A helical minibinder against flavohemoprotein

The target is flavohemoprotein, with the sequence: MEQSDSDMVFQSYGRCCNNEEFFKDFYDRFMGSSADIRNLFANTDMKAQRHLLRNGIMQLVLYARGMSDTKLRALGKSHDRTGYNIRPEWYRLWLDALIATLRQHDSEFSPEIEAAWNRAITPGIDIIRQAY

The starting binder is: SEEEERKKKLNELLGKLFAILAIIFGKAKERGDEEFAEKTVSLIEKVYENSEDESMLEKLEKIVSEMAKQ

Predicted complex (target, then binder):
């Protein structure tokens, strides 16, 4: 990944992440995309879950920037069929929810920024999904 | 469990640090301060590398809090 992609993503995220509605809107979209996903979060502390989203976004971006895949492999294990059992098809729903939420909240959102996000986080998502 | 509670505490600290640092980075880029922006990325990477070290993360939180005042 080009350093300019990670810079664009950091800037885009920084414009959004000061607003707690960003994280609320993301989870509303993600849980709304599938009844099974909504059931997964039925007893979840959503305040704590917002921190996991923050951490996950950064882990994906930093992997693409050149950090090792060790933490992503650990996420893949915890999310596989023996852990949280996160179905492989749900990662596309996750990505769709994130992009839609960014489009809503980032006042500078553009096709270029959307492409930068997709390039930055898709490789790490694939590592997590393939552990299933 | 005790391990699950520790991980929850670490994830909370990490999430706050990453969010604050992303905001600092964006503001630095907005004003054209490339040196400060690069310093901020270095701190993001350091938070990532120390993500399981609560003591180091608490030290980093103090540093980041001071940066946010400037």
């Amino acid at each position: 990944m080009e350093q300019s992609d990670s810079d664009m993503v950091f800037q885009s995220y920084g414009r959004c992440c000061n607003n707690e509605e960003f994280f609320k809107d993301f989870y509303d979209r993600f849980m709304g995309s599938s009844a099974d996903i909504r059931n997964l979060f039925a007893n979840t502390d959503m305040k704590a879950q917002r921190h996991l989203l923050r951490n996950g976004i950064m882990q994906l971006v930093l992997y693409a920037r050149g950090m090792s895949d060790t933490k992503l492999r650990a996420l893949g294990k915890s999310h596989d069929r023996t852990g949280y059992n996160i179905r492989p098809e749900w990662y596309r729903l996750w990505l769709d929810a994130l992009i839609a939420t960014l489009r809503q909240h980032d006042s500078e959102f553009s096709p270029e920024i959307e492409a930068a996000w997709n390039r930055a986080i898709t490789p790490g998502i694939d590592i997590i999904r393939q552990a299933y | 469990s005790e391990e699950e509670e520790r991980k929850k505490k670490l994830n909370e600290l990490l999430g706050k640090l990453f969010a604050i640092l992303a905001i600092i980075f964006g503001k630095a880029k907005e004003r054209g301060d490339e040196e400060f922006a690069e310093k901020t990325v270095s701190l993001i990477e350091k938070v990532y590398e120390n993500s399981e070290d609560e003591s180091m993360l608490e030290k980093l939180e103090k540093i980041v809090s001071e940066m946010a005042k400037q």

All structures and effects on binding described here are computed predictions, not laboratory measurements.

The binder mutant Phe18Tyr + Tyr48Ala makes little predicted difference to complex formation, so the starting design is retained. Tyr18 still lies against target Asn55 and Met58 and adds a hydrogen bond to Gln59. In the binder's second helix, Ala48 keeps target Met67 but gives up the tyrosine's contacts with Gln59, Leu62, Lys71 and the Ser68 backbone.

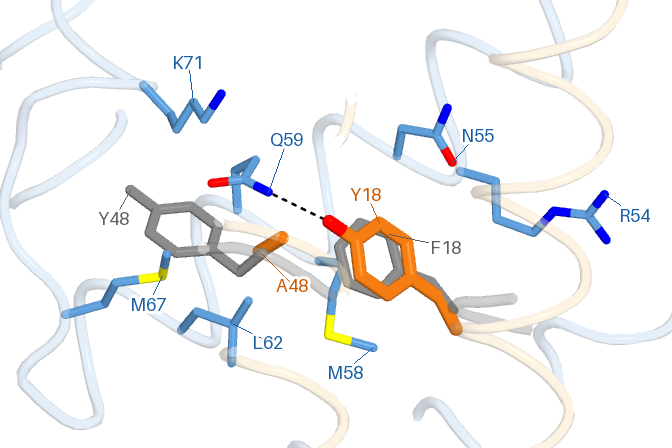
Phe18Tyr + Tyr48Ala near target Asn55, Met58, Gln59 and Met67, with old side chains gray, new ones orange and target residues blue. The close-ups each come from a single predicted structure, whose polar contacts are dashed; a bond that most other predictions lack is treated as absent in the text.

Introducing Asn11Gln + Lys16Ser leaves predicted affinity about the same, and neither is kept. Glutamine reproduces the asparagine's packing against target Leu52 and its hydrogen bonds to Asn55, as suits a similar amide. Binder Lys16 only grazes target His51, so little is lost when serine makes no lasting contact.

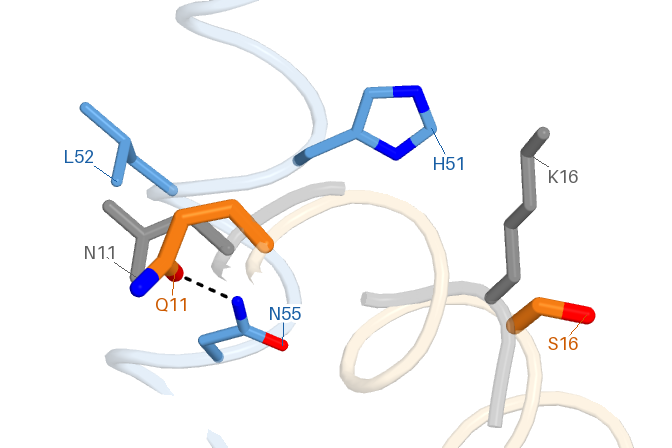
Asn11Gln + Lys16Ser beside target His51, Leu52 and Asn55.

When Gly26Trp is applied, binding should strengthen. The glycine, in the binder's first helix, scarcely reaches target Gln11, whereas tryptophan lies across Gln11, Gly14 and Arg15. Target Gly14 has no side chain, which probably leaves room for the ring to cover the helix surface. This mutant becomes the best design so far.

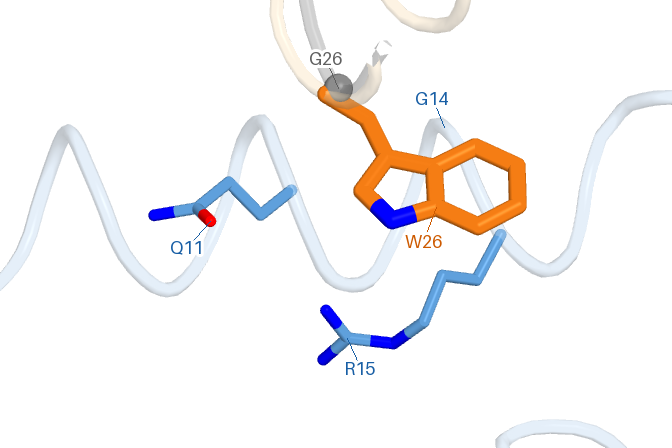
Gly26Trp with target Gln11, Gly14 and Arg15.

Ala22Leu + Ile23Gln is expected to weaken the complex and is set aside. Leu22 reaches beyond target Tyr13 to Phe10, Cys17 and Met58, but polar Gln23 largely abandons the isoleucine's packing against target Gly14, Cys17 and Asn18. The salt bridge from binder Glu45 to target Arg65 also disappears. Either substitution could be responsible.

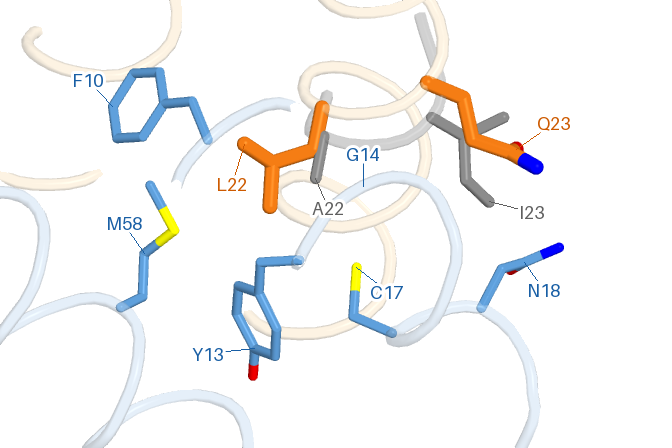
Ala22Leu + Ile23Gln among target Phe10, Tyr13, Gly14, Cys17, Asn18 and Met58.

For Ala22Val + Trp26Leu, the model expects binding to hold, and the pair is not adopted. Val22 adds target Phe10, Gly14 and Met58 to the alanine's contact with Tyr13. Leu26 covers the same target residues as tryptophan, suggesting that this patch may not require an aromatic ring.

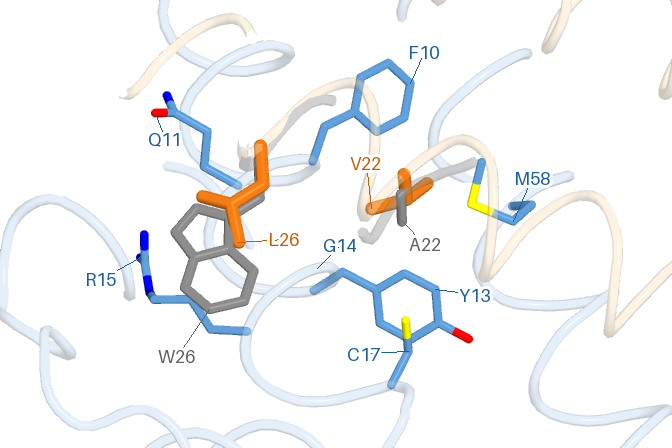
Ala22Val + Trp26Leu with target Phe10, Gln11, Tyr13, Gly14, Arg15 and Met58.

Phe18Tyr on its own brings a predicted loss in binding and is not kept. The ring stays against target Asn55 and Met58 and also reaches Leu62, but it makes no hydrogen bond to Gln59 here. An unpartnered hydroxyl near nonpolar side chains may contribute to the cost.

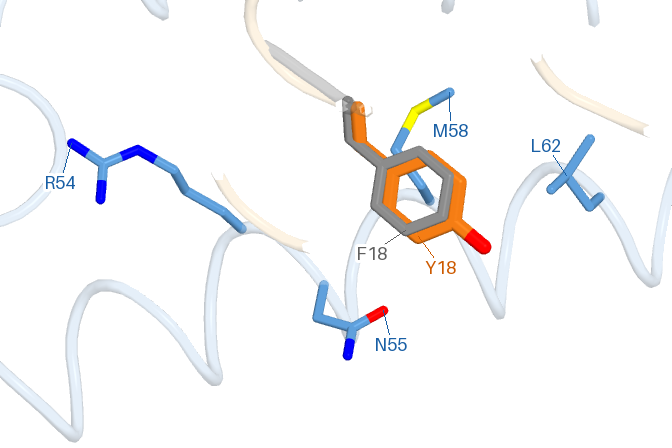
Phe18Tyr beside target Arg54, Asn55, Met58 and Leu62.

Introducing Asn11Gln + Glu45Tyr keeps predicted affinity level, so the best design so far stands. The glutamine adds a side-chain hydrogen bond to target Asn55. Tyr45 exchanges the salt bridge with target Arg65 for a hydrogen bond and packing, keeps Met67 and gains Leu62. Binder Tyr48 loses its bond to the target Ser68 backbone, and these changes may roughly cancel.

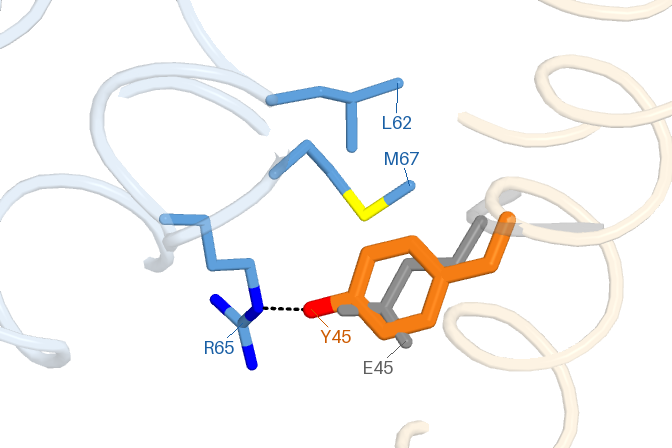
Glu45Tyr with target Leu62, Arg65 and Met67.

With Ile44Val + Glu49Lys, binding should persist essentially unchanged, and neither is carried forward. Both lie in the binder's second helix, where the shorter Val44 still meets target Leu62 and Lys49 still meets target Met67. The charge reversal may matter little because the glutamate has no salt bridge with the target to lose.

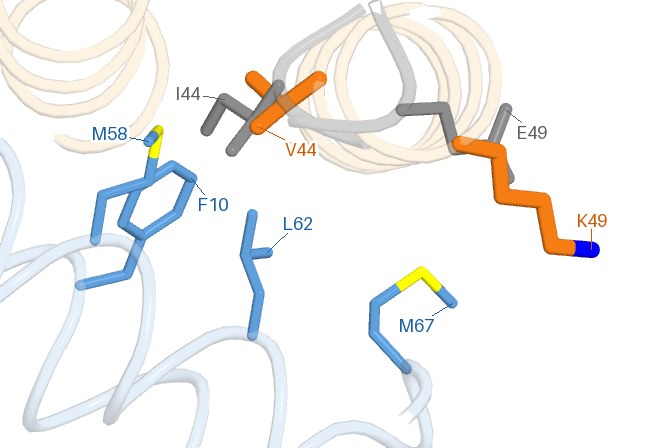
Ile44Val + Glu49Lys near target Phe10, Met58, Leu62 and Met67.

Ala19Asn + Ala22Glu is expected to weaken the complex greatly and is discarded. The two alanines rest against target Cys17 and Tyr13, respectively. The mutant cannot be placed reliably on the target, so its contacts are unknown. Burying polar or charged groups at these close contacts is a plausible penalty.

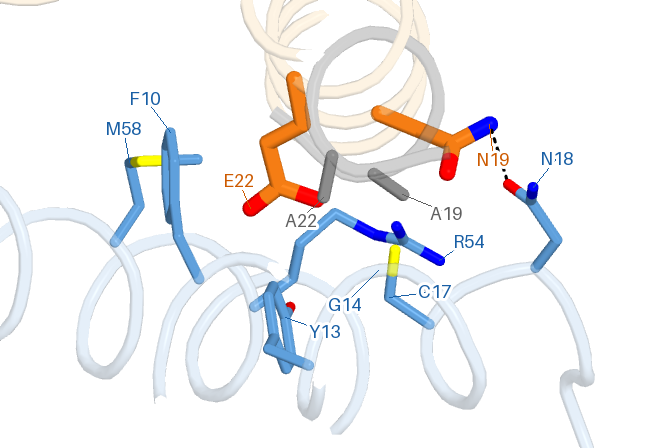
Ala19Asn + Ala22Glu with target Phe10, Tyr13, Cys17 and Met58.

For Phe18Tyr + Glu49Phe, the model expects binding to fall, and the pair is dropped. The binder shifts, with Tyr18 keeping target Met58, meeting Cys17 and Arg54 and hydrogen bonding to Asn55. Phe49 reaches target Lys71 as well as Met67, while binder Asn11 trades its hold on target Leu52 and Asn55 for His51. Since Phe18Tyr alone is also unfavorable, Phe49 need not be the cause.

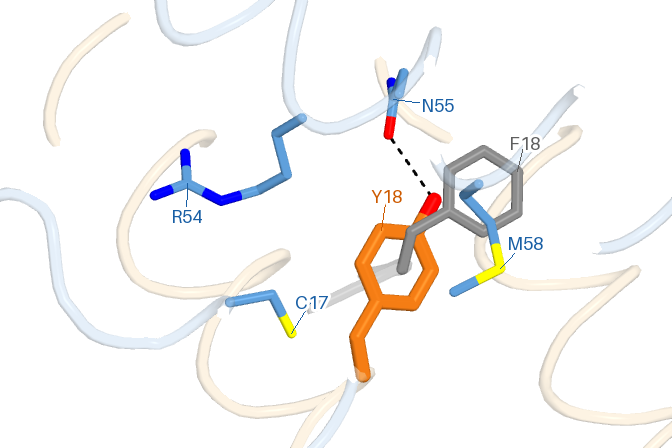
Phe18Tyr among target Cys17, Arg54, Asn55 and Met58.

Glu12His + Ile23Leu has no clear predicted consequence for complex formation and is not retained. His12 keeps the glutamate's packing against target His51 and adds a hydrogen bond to it. Leu23 only brushes target Gly14 and Asn18 and loses Cys17, so a polar gain may offset looser packing.

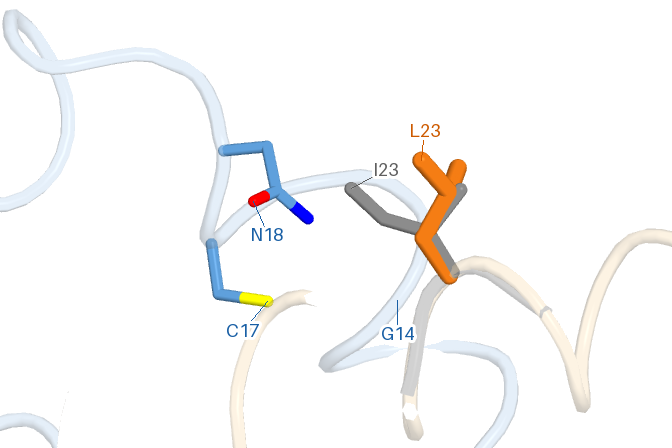
Ile23Leu beside target Gly14, Cys17 and Asn18.

Introducing Gly15Ser + Lys29Met sharply lowers predicted affinity, and both are rejected. Beforehand, the backbone of binder Gly15 hydrogen bonds to target Asn55, while binder Lys29 pairs with target Asp7 and leans on Gln11. No dependable arrangement emerges for the mutant. Methionine cannot form the salt bridge, and serine may fit poorly at a close approach, but their effects cannot be separated.

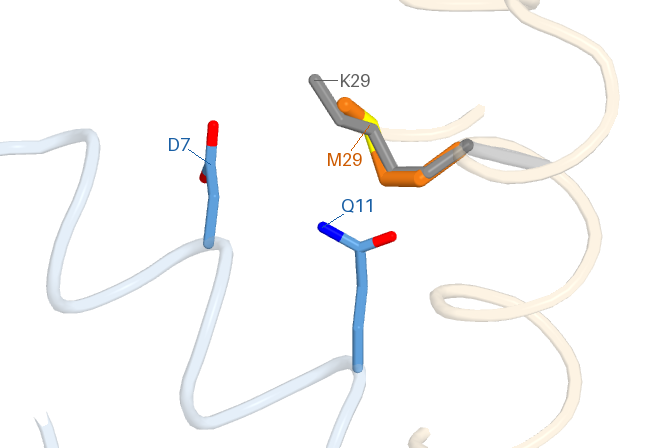
Lys29Met near target Asp7 and Gln11, with the mutant laid onto the earlier design's pose.

When Phe18Leu + Phe25Trp is applied, binding should weaken severely, so the pair is dropped. Binder Phe18 normally contacts target Asn55 and Met58, and binder Phe25 covers target Asp7, Phe10 and Gln11. The mutant's placement is too uncertain to show which change of shape does the damage.

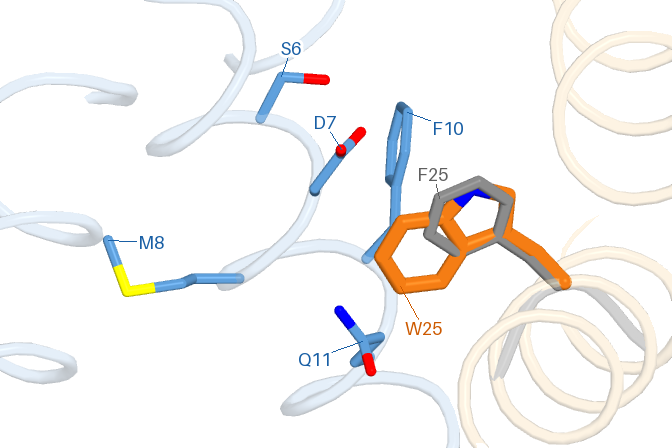
Phe25Trp near target Asp7, Phe10 and Gln11, with the mutant superimposed on the earlier design's pose.

Phe18Trp is expected to destabilize the complex markedly and is not kept. The indole retains target Asn55 and Met58 and adds Leu62, but binder Val41, Glu45 and Tyr48 lose interactions with target Phe10, Arg65 and Gln59, respectively. The larger ring may prevent the binder's second helix from settling.

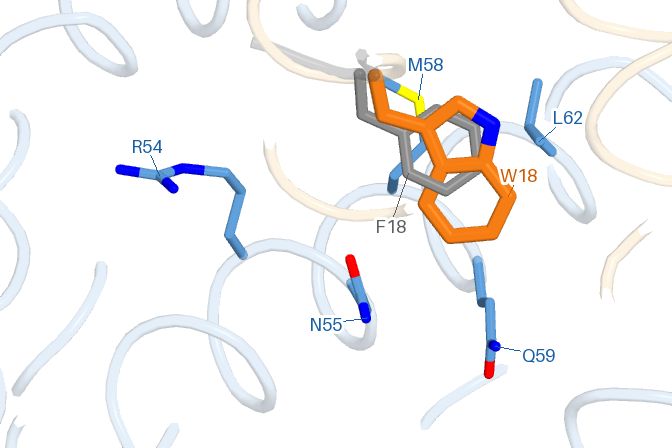
Phe18Trp with target Asn55, Met58, Gln59 and Leu62.

For Gly15Ala + Tyr48Ala, the model expects binding to rise. Ala15 preserves the backbone hydrogen bond to target Asn55 and adds packing against His51 and Arg54, and alanine generally favors a helix more than glycine does. Ala48 retains only target Met67 from the tyrosine's broad footprint. Neither substitution can take sole credit, and both join Trp26 in the best design so far.

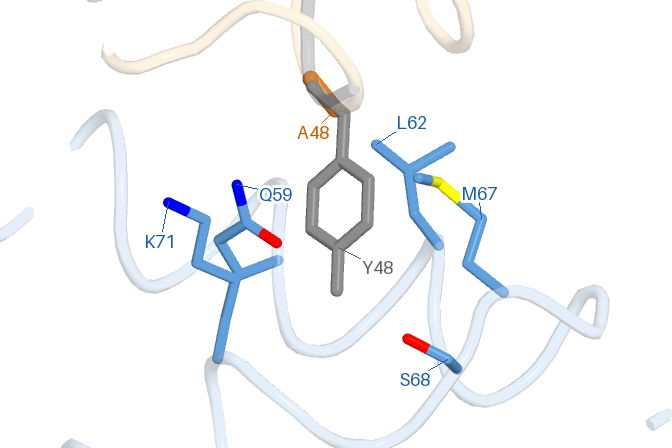
Tyr48Ala beside target Gln59, Leu62, Met67, Ser68 and Lys71.

Phe18Met + Phe25Met yields a predicted gain in binding, and both are carried forward. Whereas Phe18 rests on target Asn55 and Met58, Met18 nestles among target Phe10, Tyr13, Met58, Val61 and Leu62, a hydrophobic cluster that its flexible chain probably suits. Met25 keeps target Phe10 but releases Asp7 and Gln11. The binder shifts, bringing its Asn11 and Leu14 to target Lys71 and breaking the salt bridge from its Lys8 to target Asp45. The gain belongs to the pair.

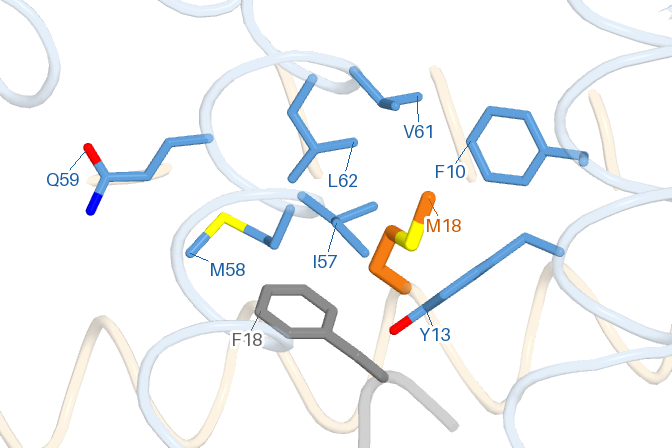
Phe18Met among target Phe10, Tyr13, Met58, Val61 and Leu62.

Introducing Met18Phe + Ile44Leu greatly lowers predicted affinity, and the pair is rejected. Phe18 touches the same target residues as methionine, and Leu44 adds target Leu62 to Phe10 and Arg65, so the local contacts do not explain the result. Farther away, binder Trp26 loses target Gln11 and binder Lys29 loses its salt bridge to target Asp7, perhaps reflecting a strained fit.

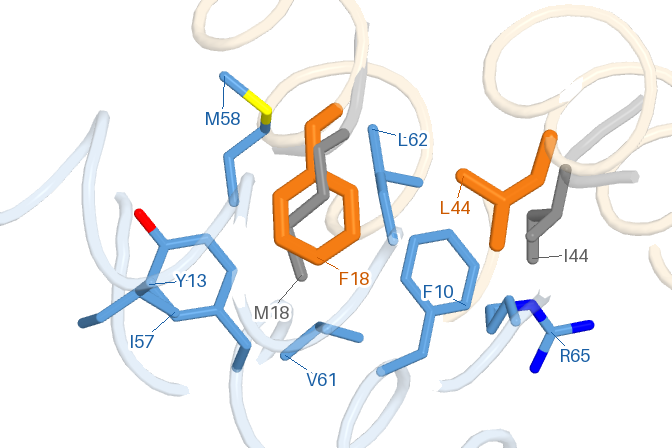
Met18Phe + Ile44Leu with target Phe10, Tyr13, Met58, Leu62 and Arg65.

When Ala48Tyr is applied, binding should weaken greatly, so alanine stays. Ala48 sits against target Arg65 and Met67, while tyrosine spans Gln59, Leu62, Met67 and Lys71. The binder moves, and its Asn11 and Leu14 leave target Lys71 for their earlier partners, Leu52 and Asn55. The ring, tolerated in the starting design, appears too bulky for the arrangement adopted with the two methionines.

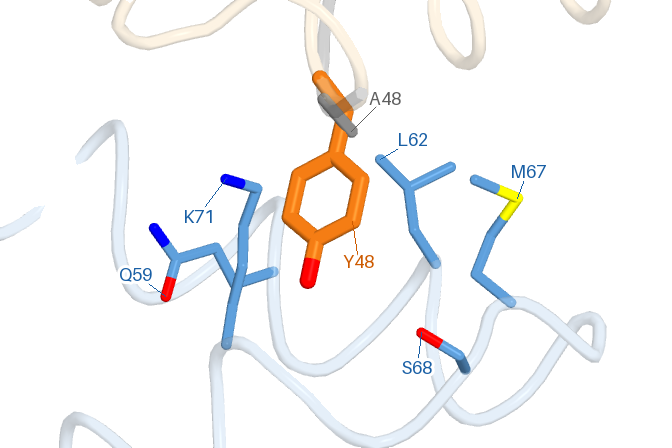
Ala48Tyr near target Gln59, Leu62, Met67 and Lys71, with the old binder laid onto the new pose.

Met18Ile is expected to weaken the complex severely and is discarded. Of the target cluster surrounding methionine, isoleucine reaches only Met58. The binder shifts, losing the contacts of its Asn11 and Leu14 with target Lys71. Hydrophobicity alone seems insufficient, since the shorter, branched side chain probably cannot reach as deeply.

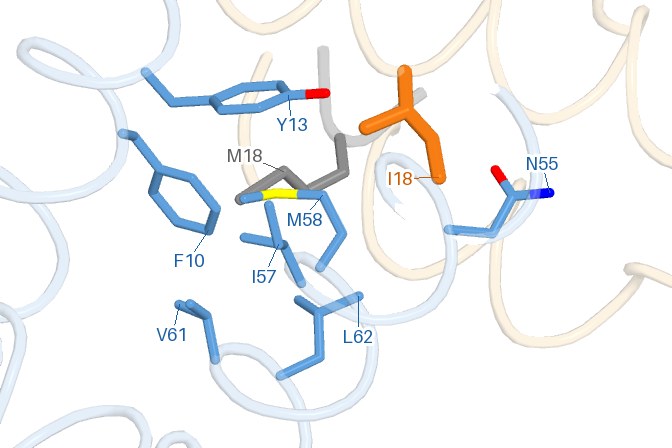
Met18Ile with target Phe10, Tyr13, Met58, Val61 and Leu62.

The best design overall carries Gly15Ala + Phe18Met + Phe25Met + Gly26Trp + Tyr48Ala. It is predicted to bind far better than the starting binder, and its interface is modelled with confidence.

Its sequence is: SEEEERKKKLNELLAKLMAILAIIMWKAKERGDEEFAEKTVSLIEKVAENSEDESMLEKLEKIVSEMAKQ

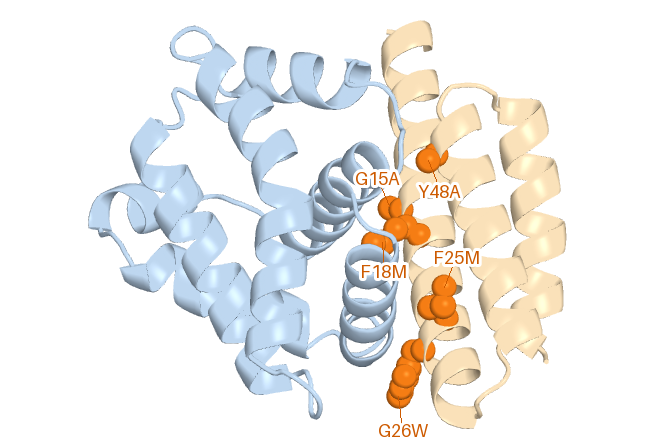
The whole final complex, with the target pale blue, the binder pale orange and side chains that differ from the start as orange spheres.

The predictions favor a binder whose first helix places a flexible, unbranched methionine at position 18 among target Phe10, Tyr13, Met58, Val61 and Leu62, together with binder Met25 against target Phe10. They favor a large nonpolar side chain at position 26 over target Gln11, Gly14 and Arg15, and alanine at positions 15 and 48. Small nonpolar residues appear suitable at 19 and 22, as does isoleucine at 23. Around this core, binder Lys29, Glu45 and Glu52 form modelled salt bridges with target Asp7, Arg65 and Lys71, though none is tested in isolation.

The predictions most directly disfavor tyrosine, tryptophan or isoleucine at binder position 18, and tyrosine at 48 once the methionines are present. Paired substitutions also counsel against polar replacements at 19, 22 and 23, and against combining serine at 15 with removal of the charge at 29.